The target is a HEPN domain-containing protein.

Target sequence: MSGNVYTYMLLAEECLRDARYLLQNESYRSATVRAYYAYFDAVRALLATKNISSKSHSSIKMLFGEHFVQTGIFERADAKDFHKLFLLRQNSDYDADEEITELDAQDAVETASEFILQVEAYLRQTNFVS

Starting nanobody, numbered sequentially along the chain: EVQLVESGGGLVQPGGSLRLSCAASGFTISDYGISWVRQAPGKGLEWIGRIARDGFPYYNPSLKSLVTISRDNSKNTLYLQMNSLRAEDTATYYCARDADPRSPSINALDIWGQGTTVTVSS

In silico complex, binder last:
């Protein structure tokens, strides 16, 4: 059980590291996609603390809102950020007509990084990671 | 008692380099995002970049080739390295604490230094 939390946090950190390298190499669309997965895996870690899992991106987003935002554990801004990243990842898939700017990519990477720090603090405070 | 104090400004020739310092007191600099902002005479504020709590820097795309932001946590100090300076870089340079650690916003900067003036002139 705690092993799943730890594993998801390792995956989140790996995705964040990749997002930063892509950002620094001006691969803005790819950096944004990796930032989304960093955020997504951190949310999966949170849900794992409650024995909740899903393979559906939409279900994960809804469950985060229900169990961590509506309860006041995380802020509404965190749900809004997750939704923004979800849309950016979804829009990047088939057609490059919608440009991902450098500022968009920076915002995505910083958003994921700050969220991971917040999740790590929560997991320590509630003794799910040691 | 919370303060940011910039230093290192002055007169520099075109093509020159300069490093500005921003010393924090009353709070731990690594607990916040900190931005550099400048204001040229008669112009509005221009965001230069920020350093996030984890030490990763983010830049205004139009300035990123000219500047480097770094931080020394042991001195509670932020730095702005500027290179290949031009007359248009003449401005008052501020550091400011970011109330929202997620993204830069001049309207979200809660603690400002008094600024240090850089003049680029031959």

All structures and binding outcomes here are computed, not measured.

## Round 1: Arg102Leu

In the binder's CDR3, Arg102 forms a salt bridge with target Asp78 and a hydrogen bond with target Gln118. What's the likely effect of Arg102Leu?

Likely a large loss in binding, so the starting design remains the incumbent. The variant cannot be placed reliably on the target. Leucine has neither a charge nor a hydrogen-bonding side chain, which probably costs it arginine's hold on this polar patch.

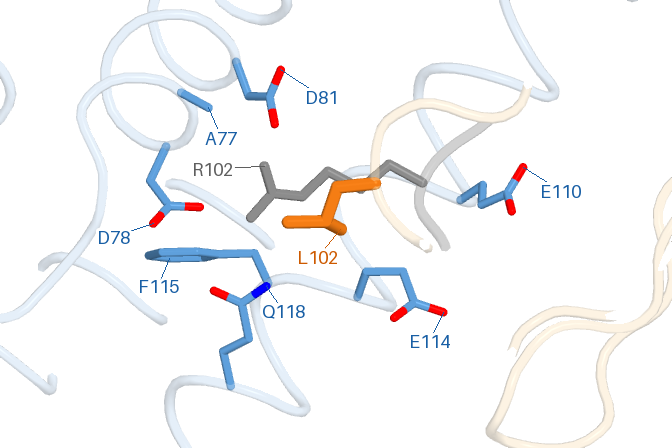
Arg102Leu near target Asp78 and Gln118, with the old side chain gray, the new one orange and target residues blue. The close-ups each come from a single predicted structure, whose polar contacts are dashed; the description keeps to bonds found in a majority of the models.

## Round 2: Pro104Arg

Pro104, also in CDR3, only grazes target Glu110. Would Pro104Arg be expected to strengthen the binder's grip?

Yes, predicted binding strengthens greatly, and this variant becomes the incumbent. Arg104 forms salt bridges with target Asp107 and Glu110, rests against the latter and hydrogen-bonds to target Thr111. Binder Arg102 also settles against target Ala77. The long, positive side chain appears to reach acidic groups that proline cannot use.

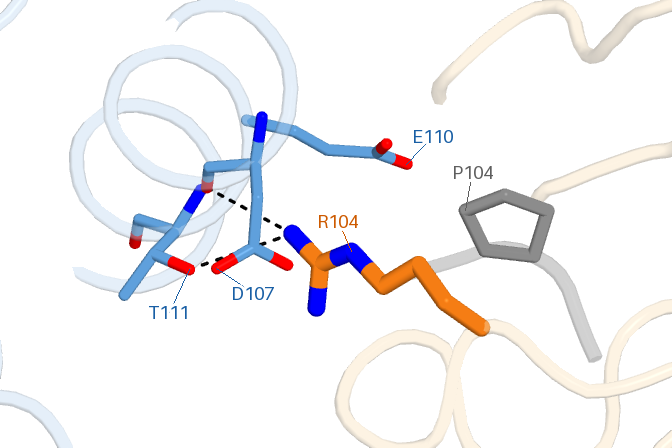
Pro104Arg with target Asp107, Glu110 and Thr111.

## Round 3: Tyr58Phe

Tyr58 in CDR2 lies against target Leu23, Gln106, Val109 and Glu110, and hydrogen-bonds to the Glu110 backbone. True or false: Tyr58Phe makes the nanobody a weaker predicted binder.

True, it is predicted to become weaker, and the incumbent stays. Phenylalanine keeps the same packing partners but loses the hydrogen bond, suggesting that the hydroxyl contributes something beyond the ring.

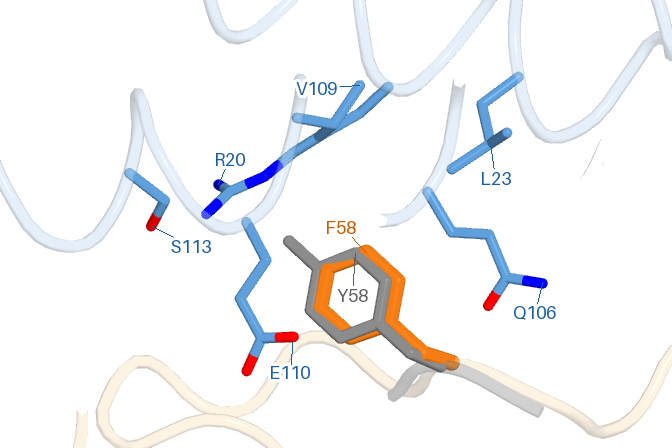
Tyr58Phe with target Leu23, Gln106, Val109 and Glu110.

## Round 4: Arg50Tyr/Phe56Asp

In CDR2, Arg50 forms a salt bridge with target Glu110, while Phe56 sits against target Arg20, Leu23 and Gln24. Briefly: Arg50Tyr/Phe56Asp and predicted binding?

The pair severely impairs predicted binding and is dropped. No dependable bound arrangement emerges. Losing the charge pair, the aromatic packing or both could be responsible, and this round cannot separate them.

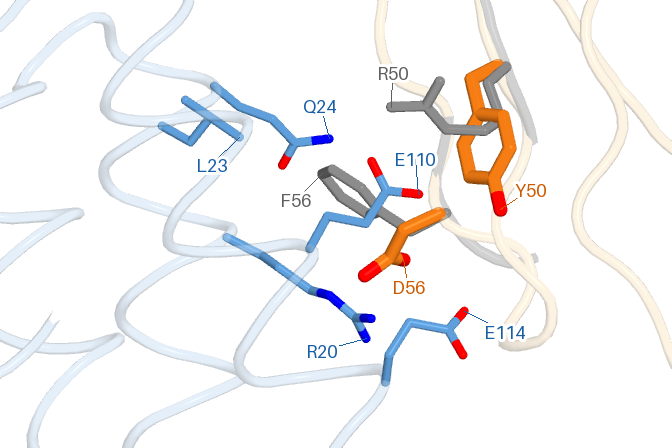
Arg50Tyr/Phe56Asp laid onto the earlier design's pose, with target Arg20, Leu23, Gln24 and Glu110.

## Round 5: Arg50Phe

The incumbent still pairs its Arg50 with target Glu110. What does Arg50Phe alone do to computed affinity?

It lowers computed affinity sharply, so arginine stays. Phe50 touches target Glu110 but cannot form a salt bridge. Contact alone seems a poor substitute for complementary charge, which may also explain part of the previous result.

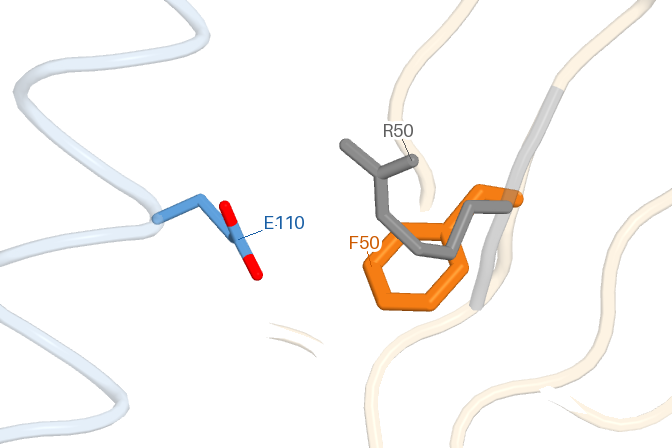
Arg50Phe beside target Glu110.

## Round 6: Asp54Asn/Phe56Leu

Asp54 in CDR2 makes a salt bridge with target Arg20, and binder Phe56 covers target Arg20, Leu23 and Gln24. What's the likely effect of Asp54Asn/Phe56Leu?

Likely a steep loss in binding, and neither mutation is kept. The modelled complex is too uncertain to show new contacts. Asparagine removes a negative charge and leucine removes a flat ring. Either could loosen the fit around target Arg20, but their shares are unknown.

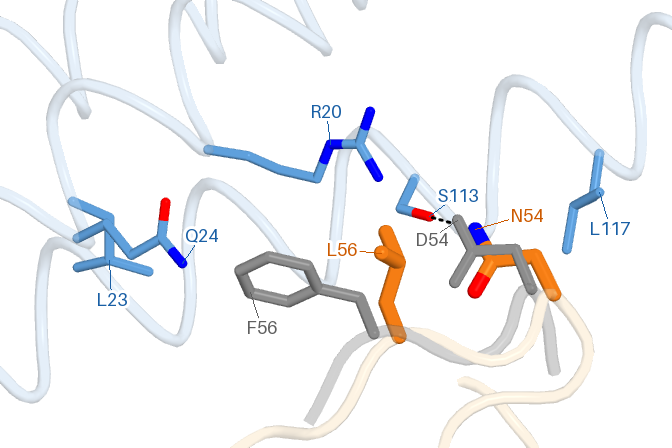
Asp54Asn/Phe56Leu with target Arg20, Leu23, Gln24 and Ser113.

## Round 7: Arg53Tyr

Arg53 in CDR2 forms a salt bridge with target Glu114 and leans on target Leu117. Would Arg53Tyr strengthen the modelled grip?

No, it greatly weakens the modelled grip, and the incumbent holds. The variant finds no convincing placement. Tyrosine could in principle pack against a leucine, but it cannot balance a glutamate's charge, and its rigid ring may fit poorly here.

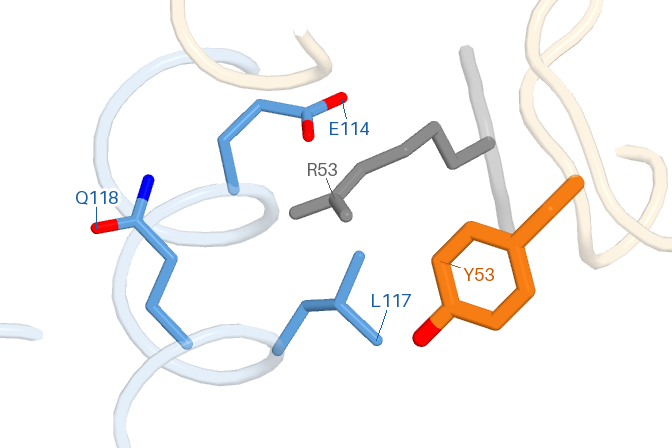
Arg53Tyr with target Glu114, Leu117 and Gln118.

## Round 8: Pro101Arg

Pro101 in CDR3 rests against target Glu114. True or false: Pro101Arg is predicted to make the nanobody a weaker binder.

False, it becomes a stronger predicted binder and takes over as incumbent. Arg101 keeps the contact with target Glu114, adds packing against Gln118 and forms a salt bridge with Asp78. Elsewhere, binder Arg53 gains a hydrogen bond to target Gln118, while binder Tyr58 loses its bond to the target Glu110 backbone. Another positive charge facing this acidic surface plausibly outweighs that loss.

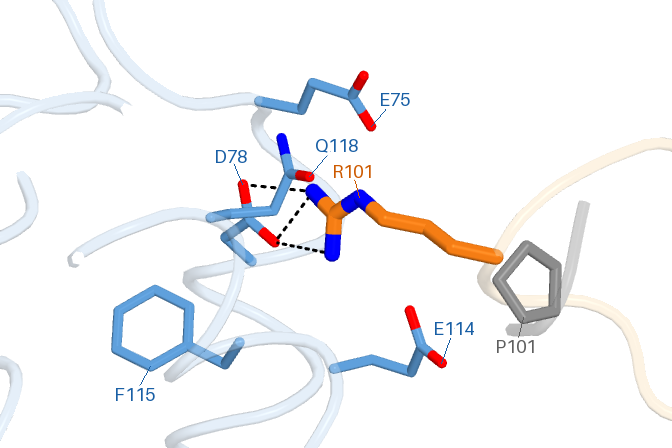
Pro101Arg with target Glu75, Asp78, Glu114 and Gln118.

## Round 9: Asp100Asn

Asp100 in CDR3 makes no lasting contact with the target. Briefly: Asp100Asn and predicted binding?

Essentially no effect is predicted, and the mutation is not adopted. Asn100 does not engage the target either. Removing a negative charge apparently does little at a position without a partner across the interface.

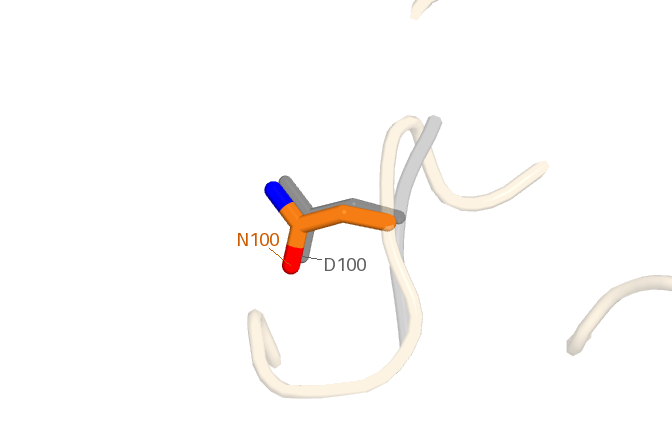
Asp100Asn, with no target residue close enough to draw.

## Round 10: Leu109Phe

The binder's Leu109, in CDR3, has no consistent target partner. What does Leu109Phe do to computed affinity?

It leaves computed affinity about unchanged, so leucine remains. Phe109 also lacks a stable contact, and the larger hydrophobic side chain presumably has no target surface to cover.

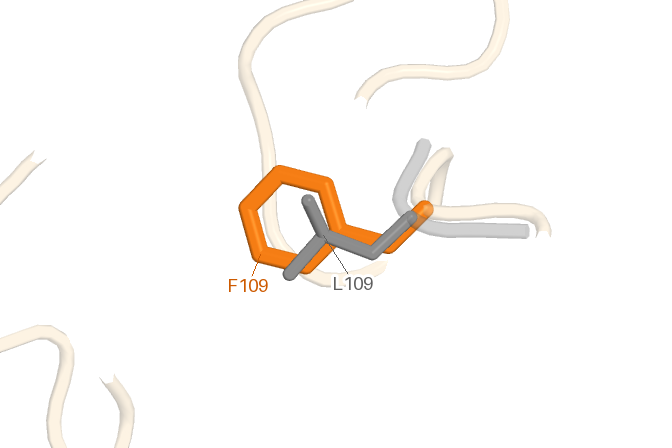
Leu109Phe, with no target residue within drawing range.

## Round 11: Phe56Asp

In the incumbent, Phe56 now lies against target Arg20 and Gln24. What's the likely effect of Phe56Asp on its own?

Likely a large loss in binding, and the incumbent is retained. Asp56 does form a salt bridge with target Arg20. Binder Asp54 also gains a hydrogen bond to target Ser113, and binder Arg104 gains packing against target Thr111. However, the ring's packing disappears, and binder Tyr58 loses touch with target Val109. Position 56 seems to need a broad packing surface more than a charge pair.

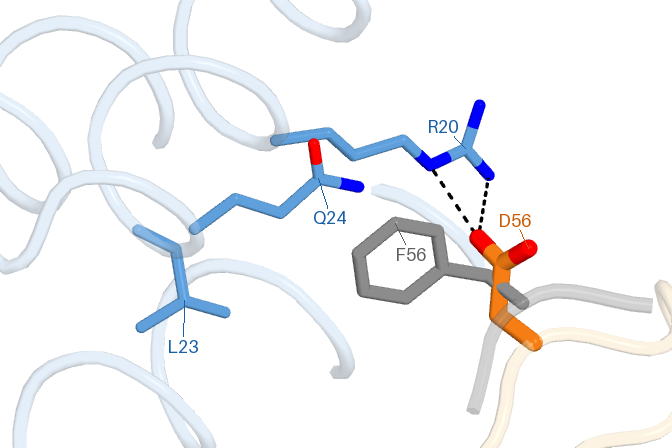
Phe56Asp with target Arg20, Leu23 and Gln24.

## Round 12: Phe56Tyr

Binder Phe56 still contacts target Arg20 and Gln24. Would Phe56Tyr be expected to tighten the grip?

No, predicted binding stays roughly where it was, and the incumbent keeps phenylalanine. Tyr56 lies against target Arg20 and hydrogen-bonds to Gln24, while binder Tyr58 gains a hydrogen bond to target Arg20. The ring probably preserves what matters, and the new bonds may only repay the cost of taking polar groups out of water.

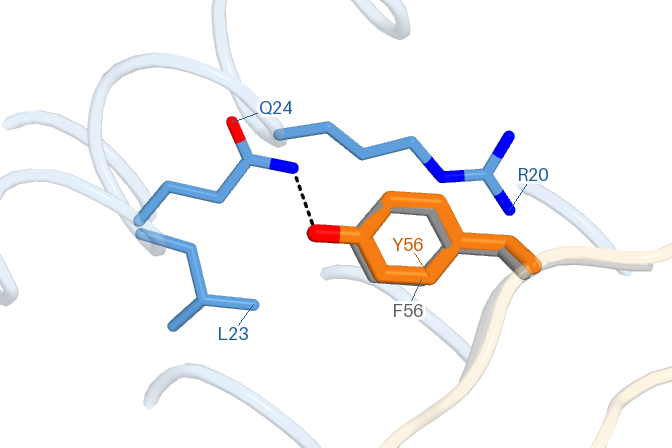
Phe56Tyr with target Arg20, Leu23 and Gln24.

## Round 13: Ala99Gly

Ala99 in CDR3 has no persistent contact with the target. True or false: Ala99Gly makes the nanobody a weaker predicted binder.

False; its predicted binding barely shifts, and the mutation is set aside. Gly99 likewise has no regular partner. Binder Asp54 gains a hydrogen bond to target Ser113 as binder Arg53 loses its bond to target Gln118, changes that may roughly cancel.

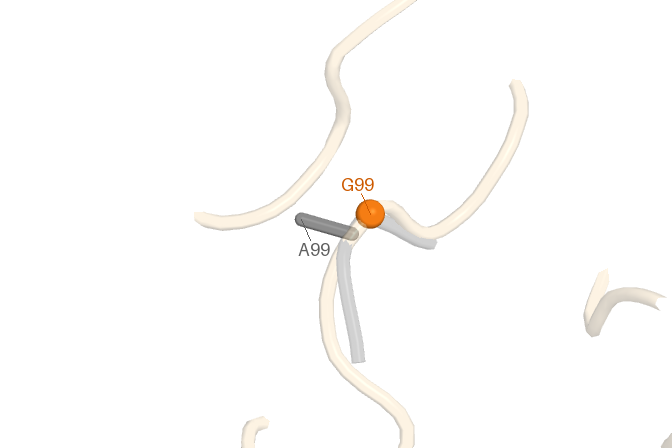
Ala99Gly, with no target residue near enough to show.

## Round 14: Arg53Gln/Arg102Ser

Binder Arg53 pairs with target Glu114, touches Leu117 and hydrogen-bonds to Gln118. Binder Arg102 now forms salt bridges with target Glu75, Asp78 and Asp81 and rests on Ala77. Briefly: Arg53Gln/Arg102Ser and predicted binding?

The pair badly impairs predicted binding, so both arginines stay. Gln53 retains only the packing against target Leu117, and Ser102 offers just a hydrogen bond from its backbone to target Glu114. The lost salt bridges are the likely cause. The damage cannot be apportioned here, though rounds 1 and 7 suggest that each arginine matters.

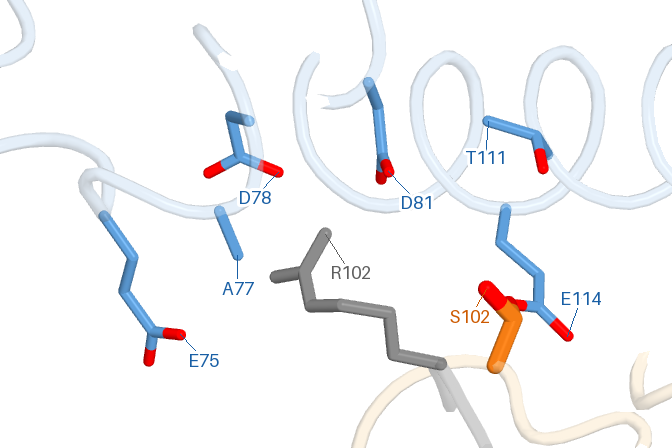
Arg102Ser with target Glu75, Ala77, Asp78, Asp81 and Glu114.

## Round 15: Phe56Tyr/Asp98Ala

Binder Phe56 sits against target Arg20 and Gln24, while Asp98 in CDR3 holds its negative charge close to target Glu110. What does Phe56Tyr/Asp98Ala do to computed affinity?

It raises computed affinity, and both mutations enter the incumbent. Tyr56 again lies against target Arg20 and hydrogen-bonds to Gln24, while Ala98 makes no stable contact. Binder Tyr58 gains a hydrogen bond to target Arg20 and loses its packing against Val109.

Because Phe56Tyr alone changes little in round 12, the gain probably comes from Asp98Ala, by itself or in concert with the tyrosine. Relief of repulsion from target Glu110 would explain why removing this charge helps when removing that of binder Asp100 does not.

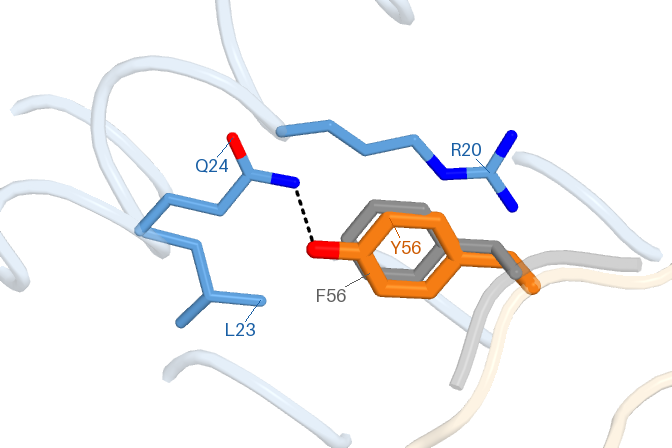
The Phe56Tyr mutation of this pair, with target Arg20, Leu23 and Gln24.

## Round 16: Asp54Glu/Arg101Lys

Binder Asp54 pairs with target Arg20 and touches Leu117. Binder Arg101 forms salt bridges with target Glu75 and Asp78 and lies against Gln118. What's the likely effect of Asp54Glu/Arg101Lys?

Likely a loss in binding, so the incumbent stands. Glu54 keeps the salt bridge and hydrogen-bonds to target Ser113, but brings its charge near target Glu114. Lys101 makes only a hydrogen bond to target Gln118. Binder Arg53 and Tyr58 also lose their hydrogen bonds to target Gln118 and Arg20, respectively. Both mutations preserve charge, so reach and shape probably matter, though neither can be singled out.

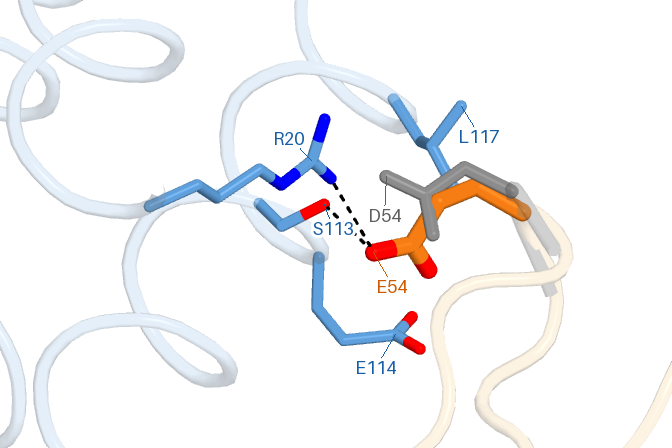
Asp54Glu with target Arg20, Ser113, Glu114 and Leu117.

## What the target favors

The best design overall carries Phe56Tyr/Asp98Ala/Pro101Arg/Pro104Arg. It is predicted to bind far better than the starting nanobody, and its interface is modelled with confidence.

Final sequence: EVQLVESGGGLVQPGGSLRLSCAASGFTISDYGISWVRQAPGKGLEWIGRIARDGYPYYNPSLKSLVTISRDNSKNTLYLQMNSLRAEDTATYYCARAADRRSRSINALDIWGQGTTVTVSS

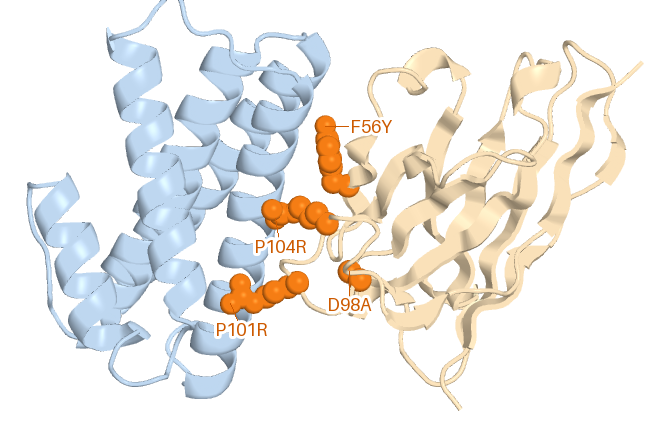
The whole final complex, with the target pale blue, the binder pale orange and side chains that differ from the start as orange spheres.

Above all, the predictions favor arginines facing the target's acidic, largely helical surface. Binder Arg50 and Arg104 meet target Glu110, with Arg104 also reaching target Asp107. Binder Arg53 pairs with target Glu114, and binder Arg101 and Arg102 engage the patch around target Glu75 and Asp78.

Around target Arg20, they favor aspartate at binder position 54, although it is only changed alongside other mutations. They also favor an aromatic ring at 56, either phenylalanine or tyrosine, and tyrosine with its hydroxyl at 58. A small, neutral residue appears to suit binder position 98.

Other modelled contacts go untested. The backbone of binder Tyr59 hydrogen-bonds to target Gln106, framework Pro61 lies against target Glu102 and Leu103, and framework Lys64 pairs with target Glu26 and Glu102.

The predictions argue against replacing interface arginines with neutral residues, trading the ring at 56 for aspartate, or placing a negative charge beside target Glu110 and perhaps Glu114. Preserving charge does not guarantee preserving predicted binding, and the mutations at binder positions 99, 100 and 109, which lack steady target partners, bring no clear benefit.